# A nanobody against a methionine-rich patch of a DUF1858 protein

A methionine, flexible and largely nonpolar, sits on a helix of a bacterial DUF1858 domain-containing protein. It is one of three at the site addressed here by a nanobody (VHH). Every structure and every effect on binding described below is computed, not measured.

Target sequence: MIRYDKESEMDKKTIDLQKTVHALCSADPELAPLLAELGFTEIVKPIMLNTVGKVMTLPKGAAMRGIALPTIIRTLESHGYTVIEAPQEEKK

Starting nanobody: QLQLVESGGGLVQAGGSLRLSCTASGSTALMGWFRQGPGKEREFVAVILVSDGVTYYVDSVKGRFTISRDNAKNTLYLQMNSLKSEDTAVYYCAAVRSFETLTLYWGKGTRVTVSS

Predicted complex (target, then binder):
């Protein structure tokens, strides 16, 4: 089993699953076409993104569309994205 | 297929309050409000997801407007407080019946005029 040193990093390609689809696509215009390939063809259209997309997250959308969230995550990672857990409200 | 009927618009002085209502003729998955001011394009105001009540507001109305819904009456509300002249617009109810088709339905609008 070879472990390897990888490095060709894309720090700007981080996806926070707690953010709305609108927020994610606004921060990264390349994301919308990829989400369409994953089955989110309608929500990435401009009028839907600016309505439904403001209350939808990838986990919610996956559940509502019957798409396995791990499949979405693996596809995003294969395109250079880092997928992280949502920020939590901190006690402070 | 889906009718949306708004009511509650009118003339109000700046600083005042107004409540808009919108009744849907059938089930909805998401409902929201848009507005179109004089000489402007229609803009998003607020939206509510029917399944869990999650809301989102455009920044210019946060803290002043509250979107809510009565599930039993299939009626959407927009409580508008601390109104400003910039809030003058025709307010449109919008809804989506299902997330499978994502067809957006529109009401005919109700006019809100905020005088200085």
């Amino acid at each position: 089993m070879i472990r390897y040193d990888k490095e060709s990093e894309m720090d700007k390609k981080t996806i926070d699953l707690q953010k709305t689809v609108h927020a994610l696509c606004s921060a990264d215009p390349e994301l919308a076409p990829l989400l369409a390939e994953l089955g989110f063809t309608e929500i990435v259209k401009p009028i839907m993104l600016n309505t439904v997309g403001k209350v939808m997250t990838l986990p919610k959308g996956a559940a509502m569309r019957g798409i396995a969230l791990p499949t979405i995550i693996r596809t995003l990672e294969s395109h250079g994205y880092t997928v992280i857990e949502a920020p939590q409200e901190e006690k402070k | 297929q889906l009718q949306l009927v708004e009511s509650g618009g009118g003339l109000v002085q700046a600083g005042g309050s107004l409540r808009l209502s919108c009744t849907a003729s059938g089930s909805t998955a998401l409902m929201g409000w848009f507005r179109q001011g004089p000489g402007k394009e229609r803009e998003f105001v607020a939206v509510i997801l029917v399944s869990d009540g999650v809301t989102y507001y455009v920044d210019s109305v946060k803290g002043r407007f509250t979107i809510s819904r009565d599930n039993a009456k299939n009626t959407l509300y927009l409580q508008m407080n601390s109104l400003k002249s910039e809030d003058t617009a025709v307010y449109y109810c919008a809804a989506v019946r299902s997330f499978e088709t994502l067809t957006l339905y529109w009401g005919k609008g109700t006019r809100v005029t905020v005088s200085s």

That methionine is target M48, and its companions are M56 and M64. Around them the target presents nonpolar I43, I47, V52 and V55, along with charged E42, K54, K60 and R65. Numbering runs sequentially along each chain, not by an antibody scheme. Each mutant is compared with the reference, the best design so far, beginning with a starting nanobody that cannot be placed on the target with confidence.

## 1. Y56S

Y56S, on the strand leaving the binder's CDR2 loop, is predicted to be helpful. The nanobody now takes a defined pose, with S56 against target K54. A small side chain may ease docking in this sequence, although the uncertain starting pose leaves the tyrosine's role unknown. This mutant becomes the reference.

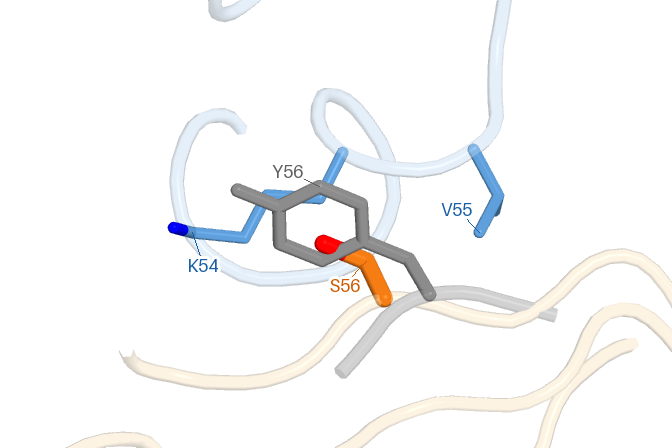
Y56S beside target K54 and V55, with the old side chain in gray, the new one in orange and target residues in blue. These views use one predicted model apiece and draw its polar contacts as dashes; only those that persist from model to model count as bonds in the text.

## 2. L102F

The CDR3 replacement L102F leaves predicted affinity about the same. Leucine lies against target E42, I43, M48 and V52, and phenylalanine keeps all of these but I43. The larger ring appears to offer no net advantage here, and leucine stays.

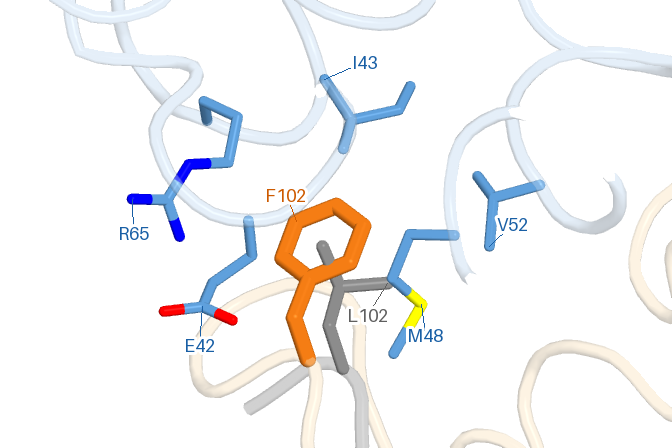
L102F with target E42, I43, M48, V52 and R65.

## 3. V47S

With V47S, on the strand entering CDR2, the nanobody is predicted to bind more weakly. Valine only grazes target T51, K54 and V55, yet the serine mutant has no reliable pose. The branched, nonpolar side chain may support the binding face in a way that a small hydroxyl group cannot. Valine is retained.

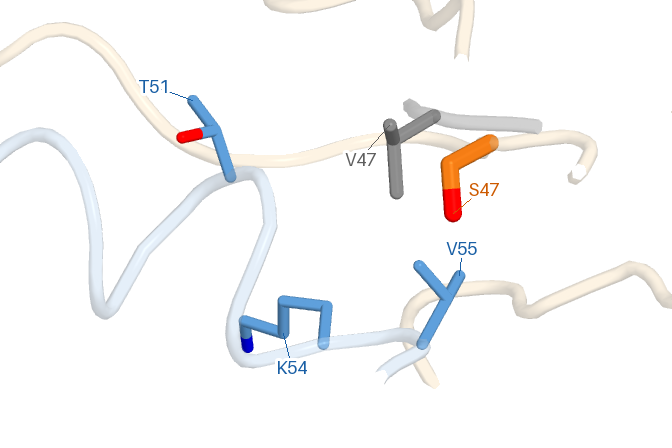
V47S near target T51, K54 and V55.

## 4. S56Y and F99L

Combining S56Y with F99L in CDR3 is predicted to be harmful. In the reference, binder S56 meets target K54, and binder F99 rests on target V52, M56 and M64. The double mutant cannot be docked with confidence and is set aside. This echoes the starting design, which also has Y56, but the pair alone cannot show which replacement is responsible.

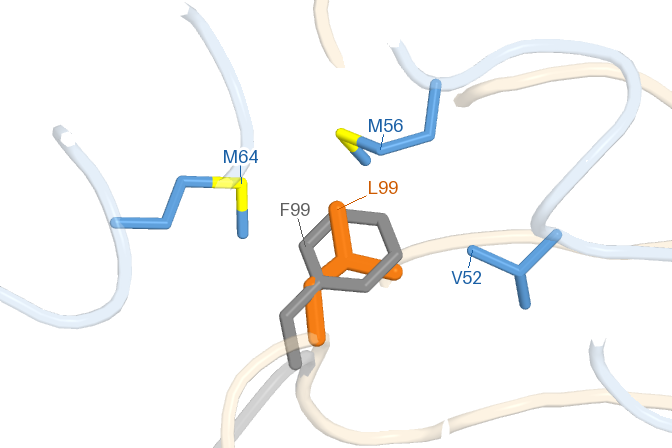
The F99L replacement of this pair, with target V52, M56 and M64.

## 5. F99L

F99L alone is predicted to be harmless, though it brings no gain. Leucine keeps target V52 and M64 while giving up M56, so a smaller hydrophobic group seems adequate in this pose. The previous loss therefore points to S56Y, alone or in combination. The reference keeps F99.

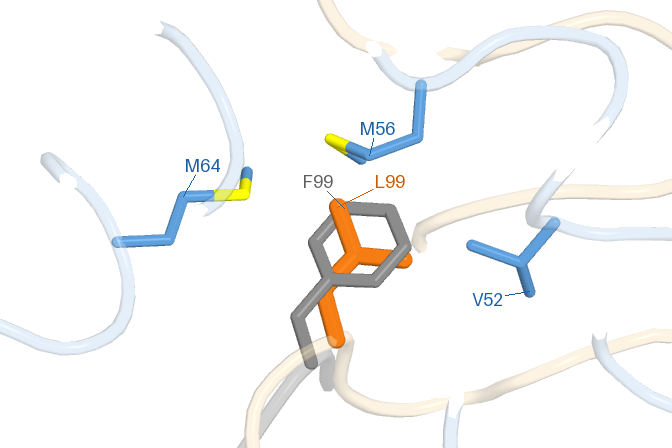
F99L against target V52, M56 and M64.

## 6. L104F

L104F, late in CDR3, comes out ahead in the prediction. Leucine contacts target I47, whereas phenylalanine lies on M48 and T51 of the same helical stretch. In the binder's framework, F44 gains target T51 as F34 loses target I47. A broad aromatic face plausibly suits the polarizable methionine side chain and the threonine methyl group. F104 is carried forward.

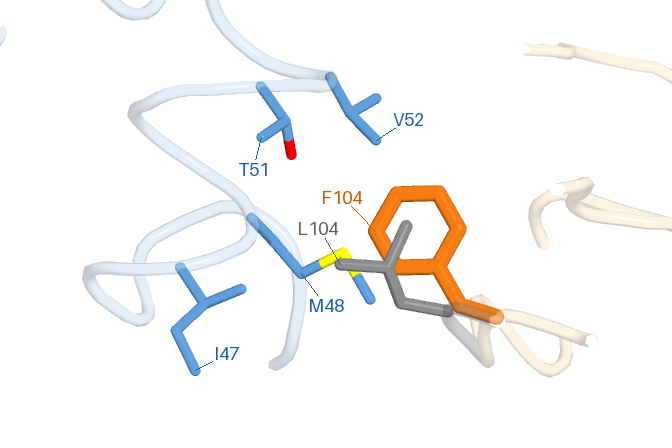
L104F with target I47, M48, T51 and V52.

## 7. V96I

Predicted affinity is essentially unchanged by V96I, early in CDR3. Valine has no lasting contact with the target, while isoleucine, one carbon larger, reaches target M48. An additional nonpolar contact need not improve an interface, and the replacement is not adopted.

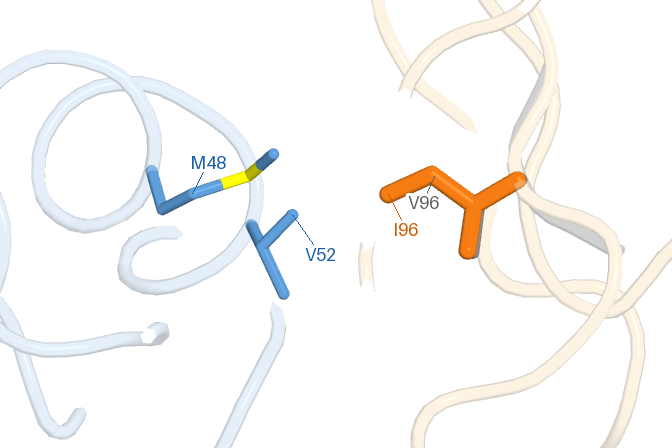
V96I near target M48 and V52.

## 8. T103R

The CDR3 mutant T103R is predicted to bind more tightly. Threonine and arginine both merely brush target M48, and no salt bridge appears for the new positive charge. The contacts do not explain the gain, but R103 joins the reference.

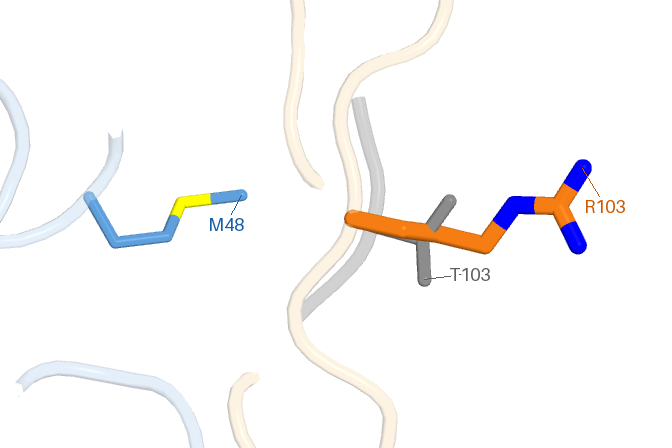
T103R beside target M48.

## 9. S56Y and L102F

Together, S56Y and L102F come out far behind in the prediction. Where serine sits against target K54, tyrosine only skims K54 and V55. At binder position 102, the ring meets the same target residues as leucine: E42, I43 and M48. The added bulk may seat the binder less well, but the two effects are not separated here. Neither replacement is kept.

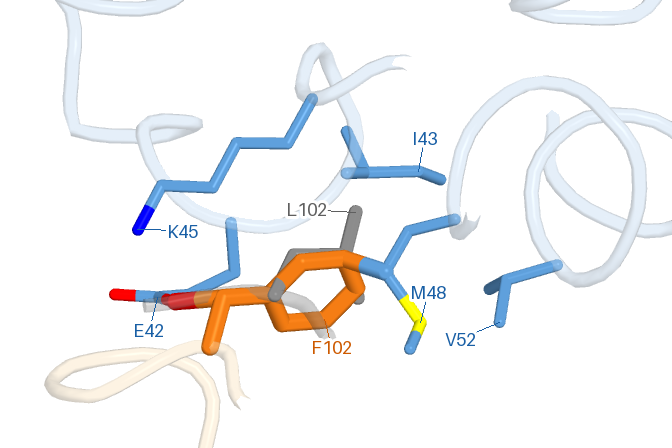
L102F with target E42, I43, K45, M48 and V52, the old binder overlaid on the new pose.

## 10. L30F and V96I

Predicted affinity is lower when L30F, in CDR1, accompanies V96I. Binder position 30 extends its reach from target V52 to T51 and V55 as well, and I96 again picks up target M48. Elsewhere, binder F44, V47 and L102 lose their hold on target T51, V55 and I43, respectively. Local gains seem to come at the expense of the wider fit, and the pair is dropped.

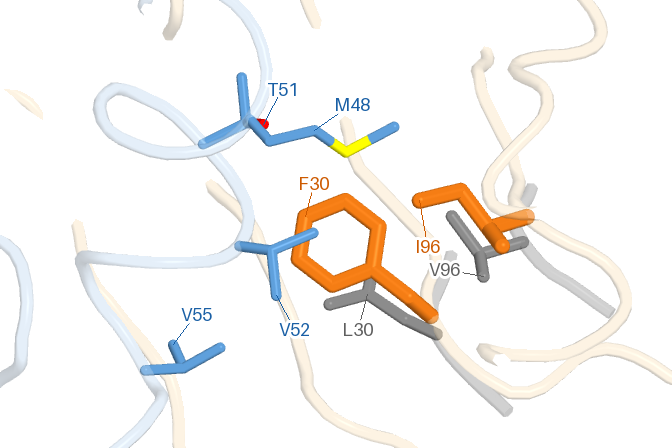
L30F and V96I with target M48, T51, V52 and V55.

## 11. L102F

L102F, now on a reference containing R103 and F104, is predicted to be very harmful. The ring keeps target E42 and M48 but trades I43 for V52, and binder V47 comes away from target V55. The same replacement is tolerated in mutant 2, which suggests that the altered CDR3 has less freedom to accommodate it. L102 remains.

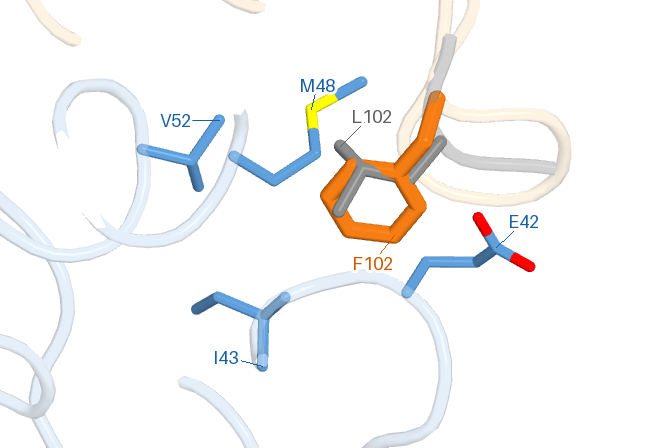
L102F among target E42, I43, M48 and V52.

## 12. L30F

On its own, L30F gives a mutant predicted to bind more weakly. Phenylalanine touches target T51, V52 and V55, where leucine touches only V52. The broader contact does not account for the loss, though the ring may sit awkwardly in this particular pose. The reference is unchanged.

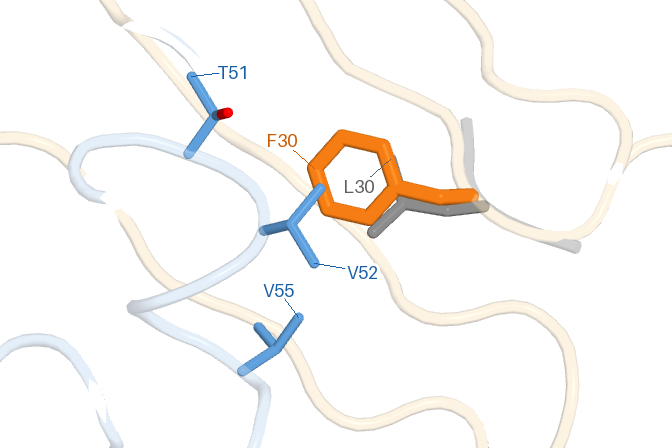
L30F against target T51, V52 and V55.

## 13. S98T

S98T in CDR3 comes out level in the prediction. Neither side chain makes a persistent contact with the target, so the extra methyl group presumably has nothing to engage. Serine stays.

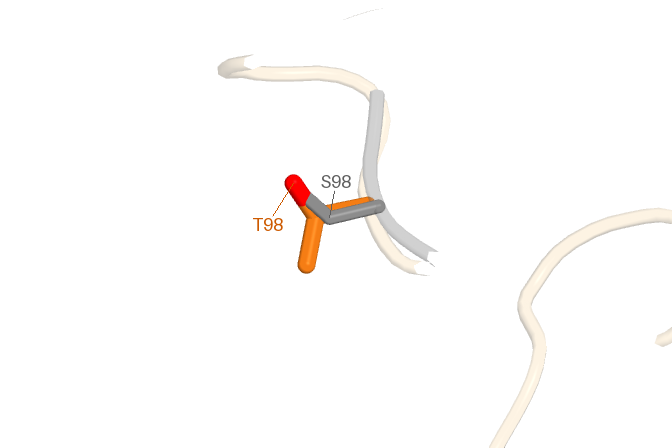
S98T, with no target residue near enough to draw.

## 14. F104L

The reversion F104L makes predicted affinity much lower. In the current reference, the ring spans target I47, M48 and T51, while leucine holds only I47. Binder F44 also loses target T51, and binder L49 loses target M64. As in mutant 6, the ring appears to help position more of the interface than it touches, and it is retained.

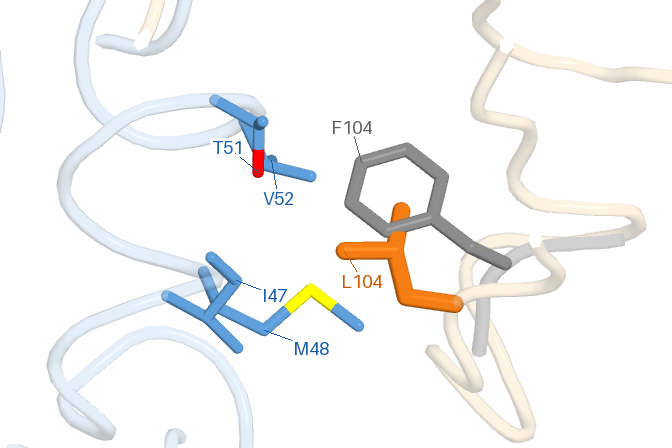
F104L with target I47, M48, T51 and V52.

## 15. T55Y

T55Y, at the end of CDR2, is predicted to be harmless but no improvement. Tyrosine, like threonine, makes only glancing contact with target V55. The position probably buries too little surface for a ring to matter, and threonine is kept.

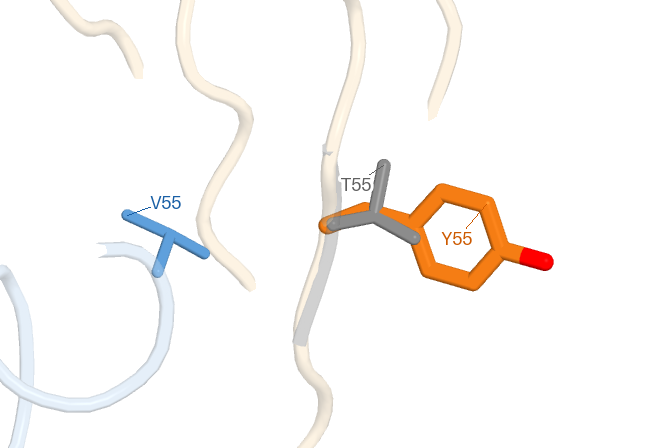
Binder replacement T55Y near target V55.

## 16. S56E

The S56E mutant comes out behind in the prediction. Glutamate lies against target K54, as serine does, but forms no salt bridge with it. A carboxylate that sheds water without pairing well can be costly, which may be the case here. The replacement is discarded.

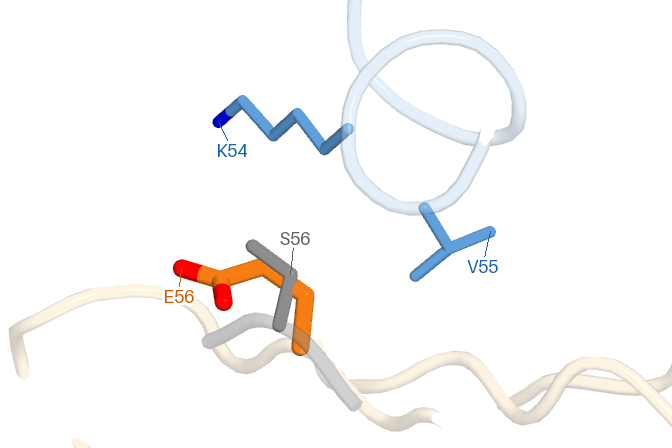
S56E beside target K54 and V55.

## 17. L30F and S56Y

With L30F and S56Y together, predicted affinity is higher. Binder F30 keeps leucine's contact with target V52 and adds V55, M56 and M64, without the T51 contact seen in mutants 10 and 12. Binder Y56 rests on target K54 and, unlike serine, hydrogen-bonds to it. Meanwhile, binder F99 leaves target V52 and gains F40, I43 and G61.

L30F alone is predicted to be harmful, and earlier designs with Y56 also fare poorly. The two rings therefore seem to cooperate, favoring an arrangement in which F30 reaches the methionines and F99 shifts onto neighboring surface. Both replacements enter the reference.

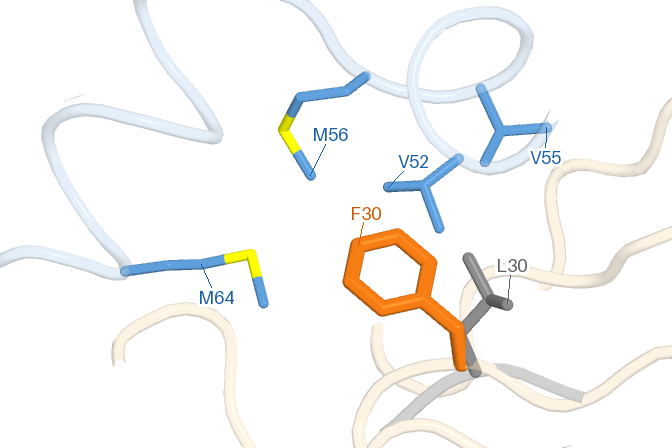
The L30F replacement of this pair, with target V52, V55, M56 and M64.

## 18. L102F

In this new setting, the L102F mutant is predicted to bind far more weakly. Phenylalanine retains target E42 and M48 but loses I43. Binder F30 slips from target M56 to T51, and binder V47 loses target V55. The hydrogen bond from binder Y56 to target K54 disappears, although binder F44 gains that lysine. Such scattered changes suggest that the ring displaces the whole binding face. Leucine is kept.

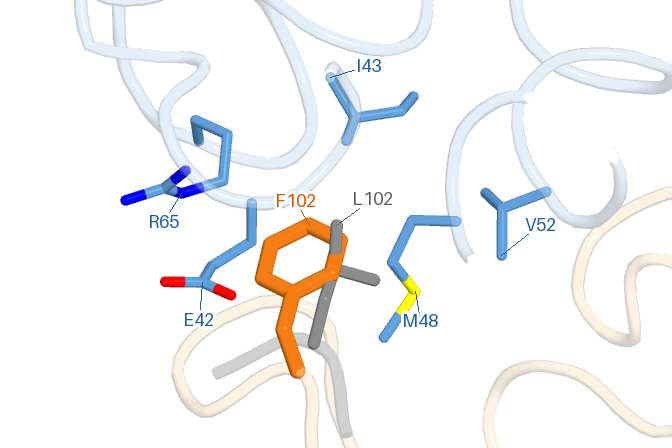
L102F with target E42, I43, M48, V52 and R65.

## 19. E100A and F104L

The CDR3 pair E100A and F104L is predicted to be very harmful. Alanine forfeits glutamate's faint contacts with target M64 and R65, and leucine keeps only target M48, losing I47 and T51. Binder F44 moves from target T51 to K54, binder F30 loses target M56, and binder Y56 loses its hydrogen bond. Mutant 14 makes F104L the likely main cause, but E100A is untested alone. Neither is adopted.

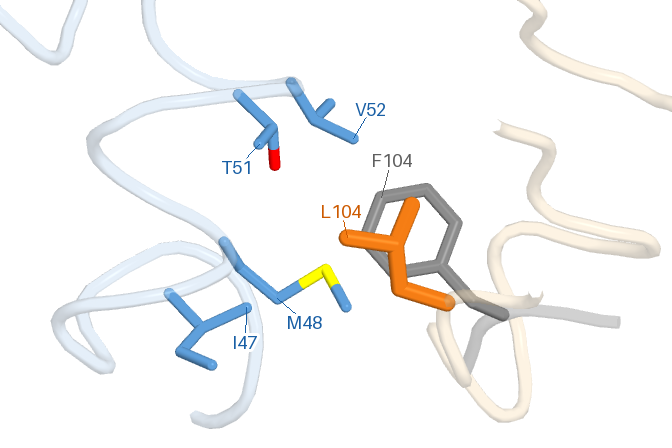
The F104L replacement of this pair, with target I47, M48, T51 and V52.

## The final design and what the target favors

The best design is mutant 17, which differs from the start by L30F, T103R and L104F, with tyrosine restored at position 56. It is predicted to bind far more tightly than the starting nanobody, and its interface is modelled with moderate confidence.

Final nanobody: QLQLVESGGGLVQAGGSLRLSCTASGSTAFMGWFRQGPGKEREFVAVILVSDGVTYYVDSVKGRFTISRDNAKNTLYLQMNSLKSEDTAVYYCAAVRSFETLRFYWGKGTRVTVSS

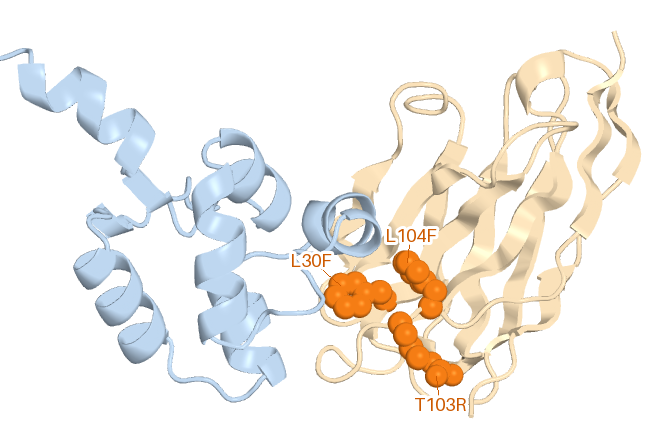
The final complex, with the target in pale blue, the binder in pale orange and side chains that differ from the start as orange spheres.

The predictions favor a largely hydrophobic binding face with closely matched side-chain shapes. In CDR3, they favor phenylalanine at 104, across target I47, M48 and T51, and leucine at 102, against target E42, I43 and M48. Binder F99 covers target F40, I43, M56, G61, M64 and R65, though leucine serves about as well in an earlier pose. Arginine is preferred to threonine at 103 for reasons the contacts leave open.

Binder F30 and Y56 are favored as a pair, the first covering target V52, V55, M56 and M64 and the second hydrogen-bonding to target K54. With leucine at 30, serine is preferred at 56. Nonpolar V47 of the binder joins its L49 and V54 around target V55. Binder F34 and F44 meet target T51, and binder D52 forms a salt bridge with target K60. Of these supporting positions, only 47 is tested by replacement.

The predictions argue against serine at 47, glutamate at 56, leucine at 104, phenylalanine at 30 without Y56, and phenylalanine at 102 once R103 and F104 are present. Extra bulk at binder positions 55, 96 or 98 brings no predicted benefit. Larger side chains tend to be favored where the rest of the interface can settle around them.